Target, activated RNA polymerase II transcriptional coactivator p15 from Thoracicalcarea: MSLKAGPVKKSRPSAKAEAKGDSGGGATSCEVVNGEPTWTIAPKRFVKIRKFKGKTYVDIREYWNDDKGDLKPGKKGISMSMEQWDMFTQIIPEISKRL

Starting minibinder: GNYYPLTIFFYPAKSSKEMLAMMREYLEDYKGKKIADVDVEKEKDQVSIEVTFESGERIGLGFEYPDPDLTKEEIKEATIEILNQ

Modelled complex:
């Protein structure tokens, strides 16, 4: 019984407690950039939630700086519809096992 | 169905000149493909351009650009002009 941490662990209230500790690292915190939730997964590579023609997409894309220092989206990237995102997330565990 | 890929580029544009420049950049690889349809929507917070080619391939360009000074027809004509060069 003294090793029973399951209840606290399954809810993760202590791990989420204010996230001031950045336990997941900077990659897990999002910033809102121009109204779009944005996560950094590598230098100049972001995951964004965007809308196109009223539908929501998850956009994973490389960015580059123009002459003025502004970030612009590059051609390297993908936008997944919600249907594609749902399918993608379902295969992640299998992909992870084969890495 | 929708088994053909839809490749989407998203870009916050600050002006119609910038939007057109980015359209030229992103459409470069699609020049010379036969166009079946160009569908432009101006929403409150976004201009959306969807091009369908006769092959069935589709691309989308989304510009976060509230109130561009170009009409839907001008944007459609520019899209066609860029793709036909």
């Amino acid at each position: 019984m003294s090793l029973k941490a399951g209840p606290v662990k399954k809810s993760r209230p202590s791990a989420k407690a204010e996230a001031k500790g950045d336990s997941g690292g900077g990659a897990t915190s999002c910033e809102v950039v121009n109204g779009e939730p944005t996560w950094t997964i590598a230098p100049k590579r972001f995951v964004k939630i965007r809308k196109f023609k009223g539908k929501t997409y998850v956009d994973i894309r490389e960015y580059w700086n123009d002459d003025k220092g502004d970030l612009k989206p590059g051609k390297k990237g993908i936008s997944m519809s919600m249907e594609q995102w749902d399918m993608f997330t379902q295969i992640i565990p299998e992909i992870s096992k084969r890495l | 169905g929708n088994y053909y890929p839809l490749t989407i580029f998203f870009y916050p544009a600050k002006s119609s000149k910038e939007m057109l420049a980015m359209m030229r950049e992103y459409l470069e690889d699609y020049k010379g493909k036969k166009i079946a349809d160009v569908d432009v929507e101006k929403e409150k917070d976004q201009v959306s351009i969807e091009v369908t080619f006769e092959s069935g391939e589709r691309i989308g360009l989304g510009f976060e650009y509230p109130d561009p000074d170009l009409t839907k027809e001008e944007i459609k004509e520019a899209t066609i002009e860029i793709l036909n060069q």

All structures and outcomes here are computed predictions, and none has been tested by experiment.

## Trial 1: G60W

Does G60W improve predicted binding over the starting design?

Prediction: No, binding declines. Tryptophan adds a bulky ring to the binder's fourth strand. Neither version settles reliably on the target, so contacts cannot explain the difference.

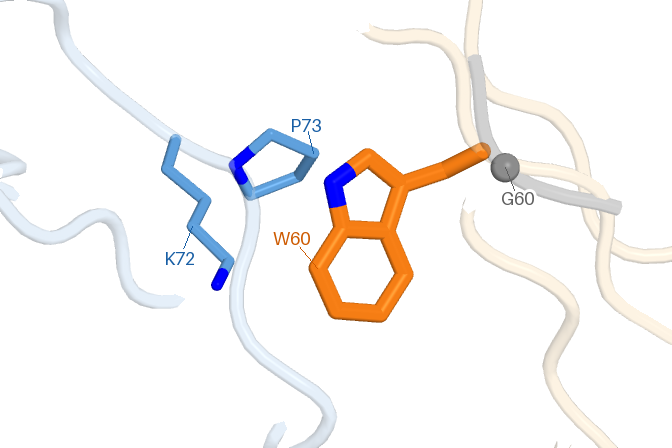
G60W near the target's K72 and P73, with the old binder overlaid on the new pose (old side chain gray, new orange, target residues blue). Dashes in these pictures mark polar contacts in a single prediction; the text follows the consensus of the predictions, so the two can differ.

## Trial 2: L6F, F10W, K14N, E28S

Are L6F, F10W, K14N and E28S tolerated without loss of predicted affinity?

Prediction: Yes, affinity even improves, and all four carry forward. A defined interface appears. On the binder's first strand, F6 meets the target's F52, while W10 lies against the target's R50, F52, Y57, D59 and S79 and hydrogen-bonds to its K51 backbone. Tryptophan suits this patch, offering a broad ring and a hydrogen-bond donor.

S28, in the binder's first helix, hydrogen-bonds to the target's K75, while N14, in a loop, makes no lasting contact. No single change can be given the credit.

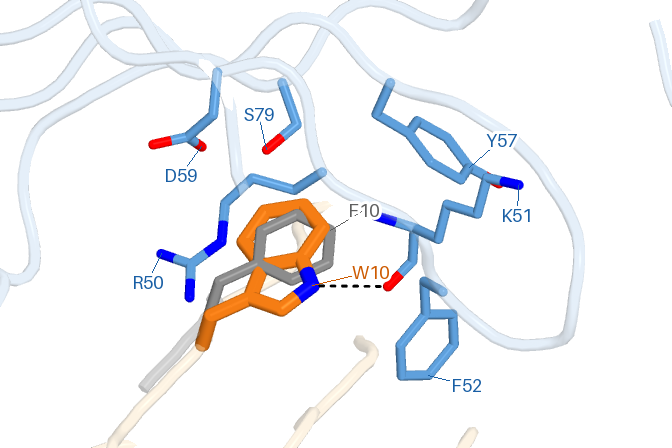
F10W with the target's R50, K51, F52, Y57, D59 and S79.

## Trial 3: Y26I, D29G, E41Q, Y65H

After Y26I, D29G, E41Q and Y65H, is the binder expected to attach better?

Prediction: No, far less well. The model can no longer place it reliably. Previously, the binder's Y26 leaned on the target's K75, D29 brushed the same lysine, E41 met the target's K53, and Y65 had no consistent partner. Removing a ring and two acids near lysines may hurt, as may a helix-loosening glycine.

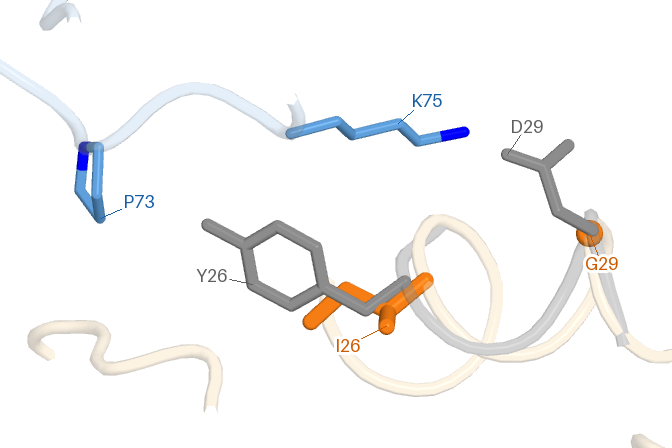
Y26I and D29G overlaid on the earlier pose, with the target's P73 and K75.

## Trial 4: L61F

Does L61F improve predicted binding over the best design so far?

Prediction: No, binding falls sharply and the pose becomes uncertain. The leucine, on the binder's fourth strand, only grazed the target's F52. A larger ring might disturb the binder's own packing.

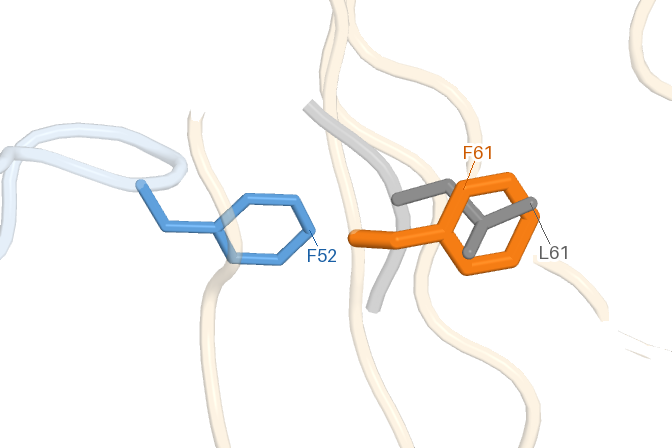
L61F overlaid on the earlier pose, with the target's F52.

## Trial 5: E41R

Does predicted affinity survive E41R?

Prediction: No, much of it is lost, along with any clear pose. The glutamate, on the binder's second strand, rested against the target's K53. Arginine puts a positive charge there, which the lysine would probably repel.

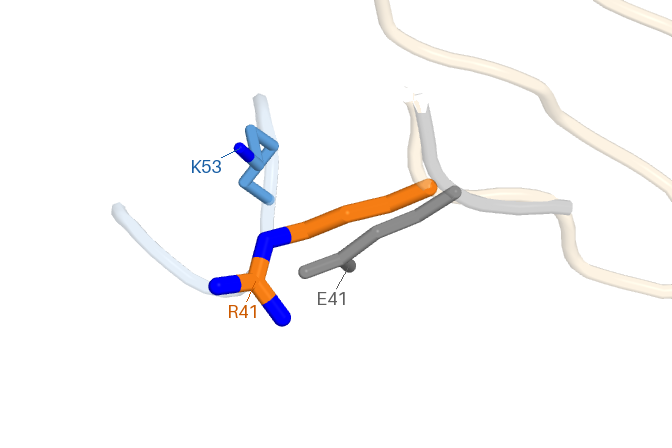
E41R overlaid on the earlier pose, with the target's K53.

## Trial 6: E50A, G60R

Should the binder attach better with E50A and G60R?

Prediction: No, it attaches much less well, with no dependable placement. E50, on the binder's third strand, touched the target's F52 and formed a salt bridge with its K53, which alanine cannot do. Arginine adds bulk and positive charge where the binder's G60 skimmed that same phenylalanine. Either could be responsible.

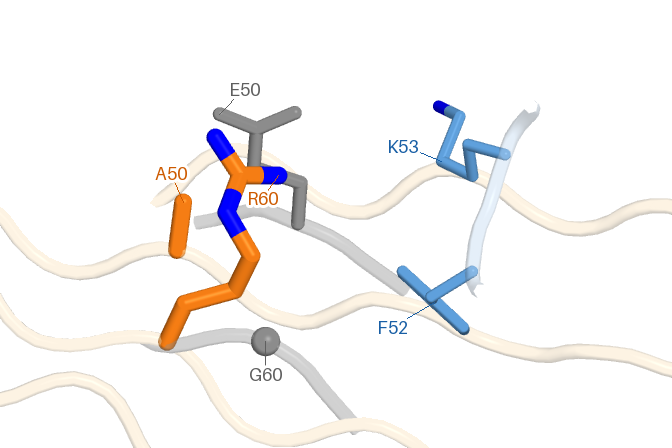
E50A and G60R with the target's F52 and K53.

## Trial 7: I49M

Does the I49M version beat the best design so far in predicted binding?

Prediction: No, binding drops steeply and the pose is unresolved. The isoleucine, on the binder's third strand, hardly reached the target's F52, so contacts explain little. Its branched shape may support the strand better than flexible methionine.

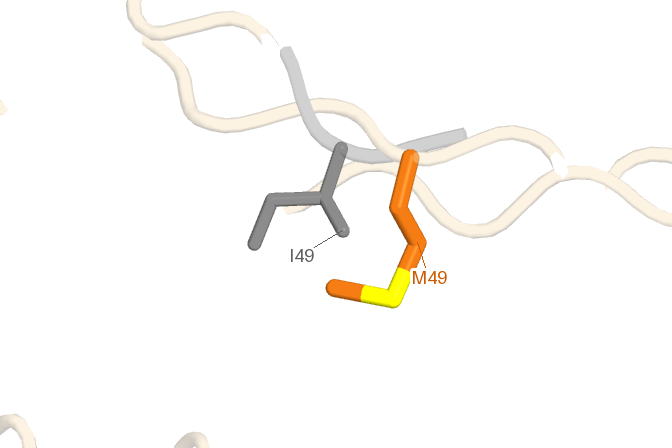
I49M, with no target residue close enough to draw.

## Trial 8: Q46E, E64P

Are Q46E and E64P tolerated without costing predicted affinity?

Prediction: No, affinity is lost. Q46, on the binder's third strand, hydrogen-bonded to the target's K51 backbone. E64, on its fourth, hydrogen-bonded to the target's N34 and paired with its R50, though close to the like-charged E36. Neither replacement keeps a stable contact.

The binder's first strand also rearranges: I8 trades a backbone hydrogen bond to the target's R61 for one to R50, and W10 loses the target's K51 backbone and D59.

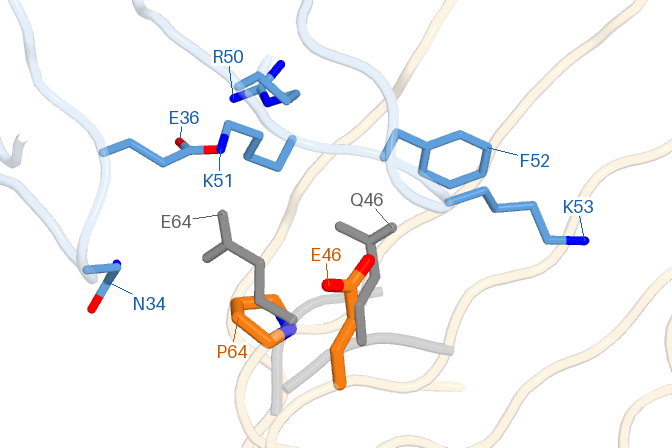
Q46E and E64P with the target's N34, E36, R50, K51, F52 and K53.

## Trial 9: Y11M

Is the binder expected to hold on better after Y11M?

Prediction: Yes, it attaches better, and M11 is kept. The tyrosine, on the binder's first strand, touched the target's K72 and P73, whereas methionine touches only P73. The binder's F9, M22 and Y26 now reach the target's R61, K72 and P73 respectively, although its E25 stops leaning on K75. The slimmer side chain may let its neighbors settle closer.

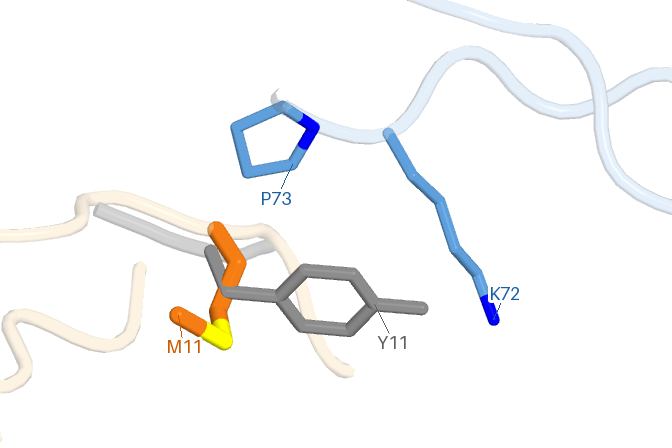
Y11M with the target's K72 and P73.

## Trial 10: I8Y, W10H

Do I8Y and W10H improve predicted binding over the best design so far?

Prediction: No, binding declines greatly. Tyrosine at binder position 8 keeps the target's F52 and gains R50, but loses Y57 and a backbone hydrogen bond to S79. Histidine at position 10 hydrogen-bonds to the target's E36 and R50 but gives up most of the surface tryptophan covered. The binder's E50 also loses its salt bridge with the target's K53. New polar contacts, including some to the target's K75, apparently cannot compensate.

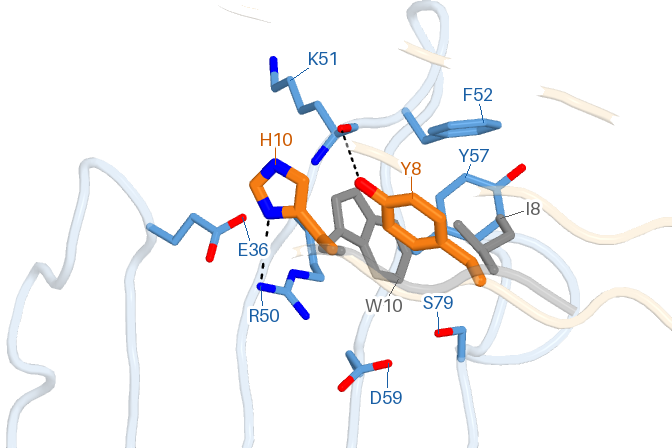
I8Y and W10H with the target's E36, R50, K51, F52, Y57, D59 and S79.

## Trial 11: E41L

Is E41L tolerated with predicted affinity intact?

Prediction: No, the loss is large. Leucine lies against the target's K53, which the glutamate now only brushed, while the binder's M22 loses the target's K72. Every replacement tried at position 41 removes the acid, suggesting that charge matters more than snug contact.

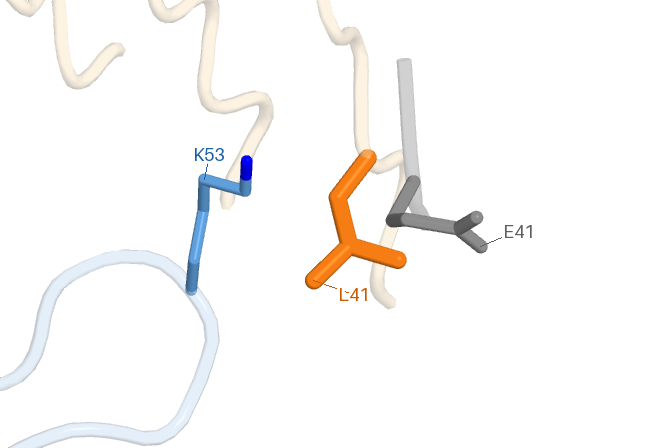
E41L with the target's K53.

## Trial 12: D39Y, Q46D

Should D39Y and Q46D make the binder attach better?

Prediction: No, it attaches far less well and finds no convincing position. D39, on the binder's second strand, formed a salt bridge with the target's K53, and Q46 hydrogen-bonded to the target's K51 backbone. Tyrosine lacks the charge, and aspartate lacks glutamine's donor group. Their effects cannot be separated here.

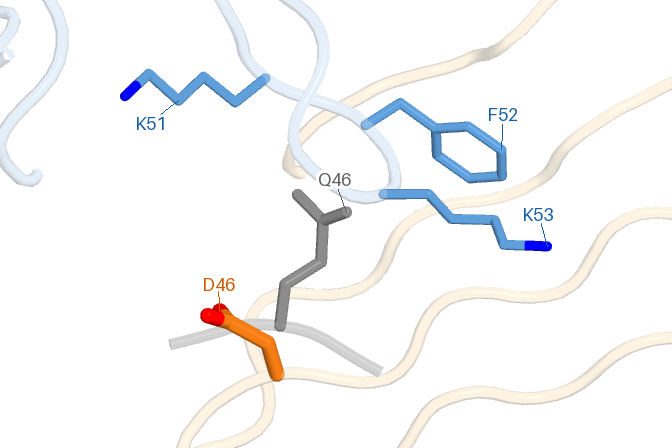
Q46D overlaid on the earlier pose, with the target's K51, F52 and K53.

## Trial 13: E50V

Compared with the best design so far, does E50V improve predicted binding?

Prediction: No, binding weakens greatly and the pose is lost. Valine suits a strand but cannot replace the glutamate's salt bridge with the target's K53, and has less reach toward its F52. Made alone, this change shows that the binder's E50 matters in its own right.

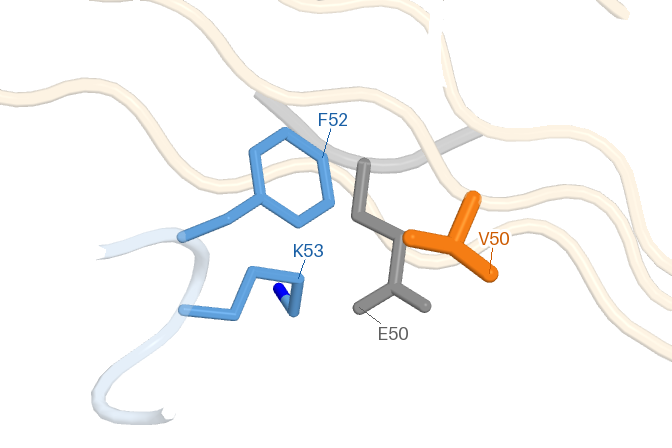
E50V with the target's F52 and K53.

## Trial 14: I8M

Can the binder take I8M without losing predicted affinity?

Prediction: No, affinity falls a long way. Methionine keeps the target's F52 but loses Y57 and the backbone hydrogen bond to S79. The binder's W10 also slips off those last two residues. As with tyrosine earlier, the replacement may lack the branched shape that keeps this strand seated.

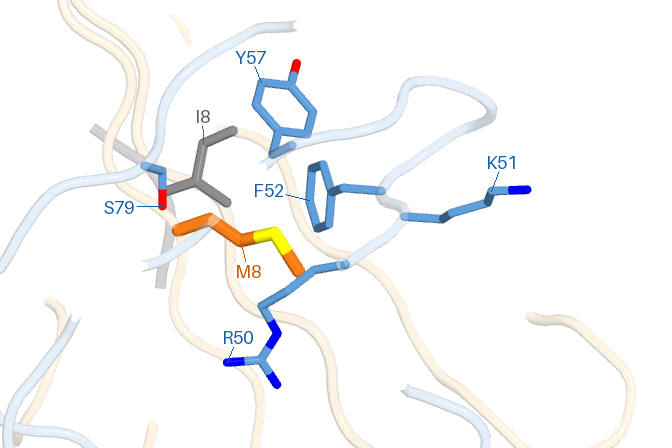
I8M with the target's R50, K51, F52, Y57 and S79.

## Trial 15: G62S

After G62S, is the binder expected to attach better?

Prediction: Yes, it does, and S62 carries forward. On the binder's fourth strand, serine rests against the target's F52, which glycine scarcely reached, perhaps filling a small gap. The binder's E41 gains a salt bridge with the target's K53, and its S28 again hydrogen-bonds to the target's K75.

The binder's E64 is no longer near the target's like-charged E36. Its Q46 loses the hydrogen bond to the target's K51, so that bond seems dispensable.

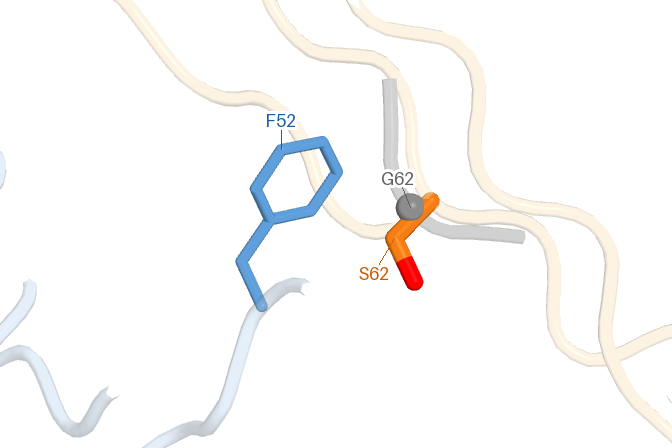
G62S with the target's F52.

## Trial 16: Y26F, E50Y

Do Y26F and E50Y improve on the best design so far in predicted binding?

Prediction: No, binding is far weaker, with no trustworthy pose. The binder's Y26 lay against the target's P73 and K75 and hydrogen-bonded to the P73 backbone. Phenylalanine keeps the ring but lacks the hydroxyl. E50Y again removes a salt bridge with the target's K53, which might alone explain the decline.

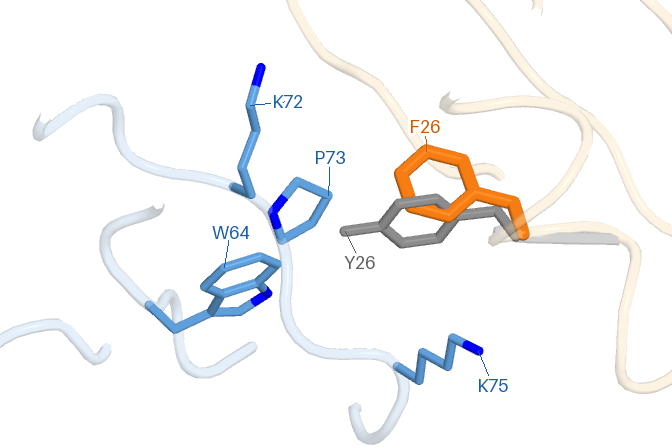
Y26F overlaid on the earlier pose, with the target's W64, K72, P73 and K75.

## Trial 17: M22N, E25L

Are M22N and E25L tolerated without loss of predicted affinity?

Prediction: Yes, affinity rises, and both are kept. They sit in the binder's first helix. Asparagine hydrogen-bonds to the target's K72, which methionine simply leaned on. Leucine retains position 25's backbone hydrogen bond to the target's K75 and adds nonpolar contact with its W64. The binder's D29 also gains a salt bridge with that K75. Either change, or both, could drive the gain.

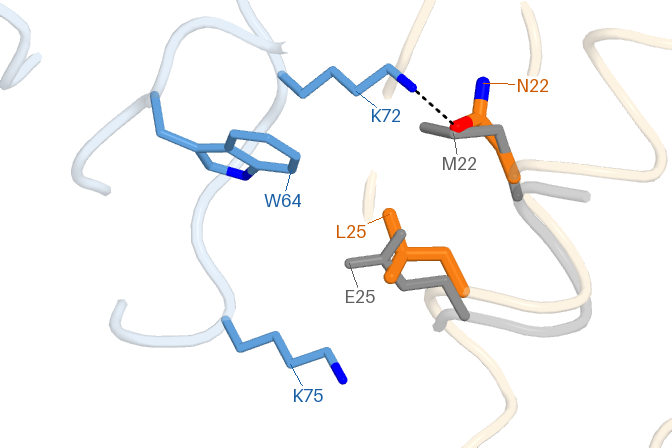
M22N and E25L with the target's W64, K72 and K75.

## Trial 18: N22E, D29N, E50K, G60A

Should the binder attach better after N22E, D29N, E50K and G60A?

Prediction: No, it attaches much less well and cannot be placed with confidence. N22E replaces the binder's hydrogen-bond partner for the target's K72. D29N removes the charge paired with the target's K75, E50K reverses the charge facing its K53, and G60A adds a methyl beside its F52. The disrupted charge pairs are plausible causes, though none is tested alone.

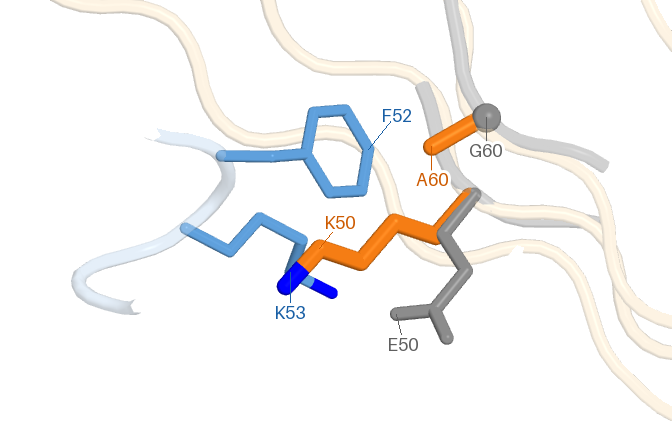
E50K and G60A overlaid on the earlier pose, with the target's F52 and K53.

## Trial 19: G60L

Does G60L improve predicted binding over the best design so far?

Prediction: No, binding declines sharply. Leucine makes fuller contact with the target's F52 than glycine did, but the binder's F6 and I8 lose that ring, and its W10 loses the hydrogen bond to the target's K51. Every variant with a side chain at position 60 fares worse, suggesting there is little room for one.

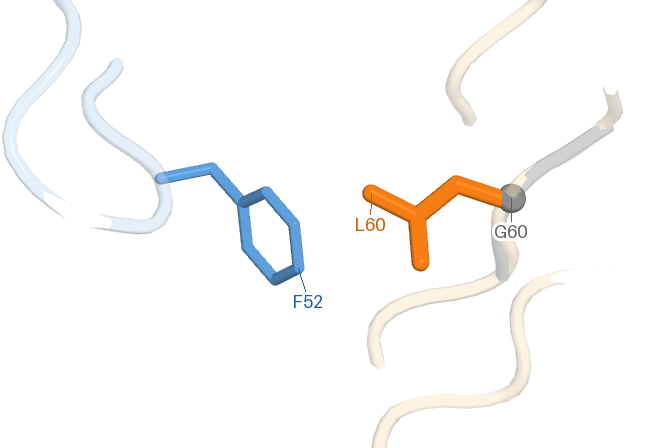
G60L with the target's F52, the old binder overlaid on the new pose.

## What the target wants

The best design overall comes from trial 17. It carries L6F, F10W, Y11M, K14N, M22N, E25L, E28S and G62S, and is predicted to bind far better than the start, with a confidently modelled interface.

Final sequence: GNYYPFTIFWMPANSSKEMLANMRLYLSDYKGKKIADVDVEKEKDQVSIEVTFESGERIGLSFEYPDPDLTKEEIKEATIEILNQ

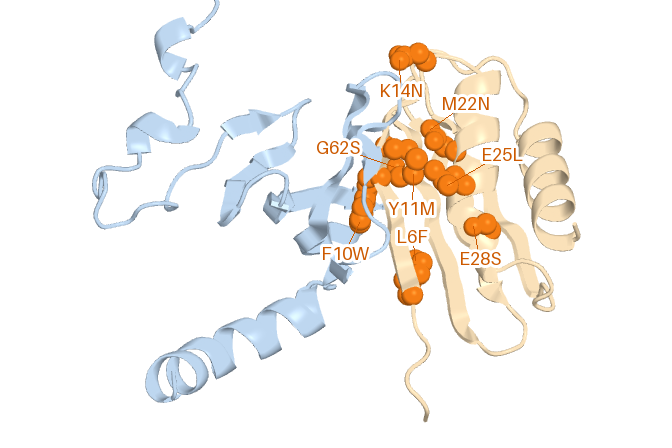
The final complex, with the target pale blue, the binder pale orange and side chains that differ from the start as orange spheres.

The predictions favor a close fit around the target's F52 and Y57: aromatic F6, branched I8 and broad W10 on the binder's first strand, with small S48 and S62 nearby and glycine at 60. They also favor acids at binder positions 39, 41 and 50, all paired with the target's K53.

Along the target's W64 and K72 to K75, the favored mix is part nonpolar and part polar. The binder's F9, M11, L25 and Y26 provide surface contact, N22, Y26 and S28 provide hydrogen bonds, and D29 provides a salt bridge. Several of these are never tested singly.

The predictions argue against removing or reversing the acids facing the target's K53, adding bulk at binder position 60, or reshaping the binder's I8, I49 or L61. A new contact tends not to pay when it displaces those already holding the interface together.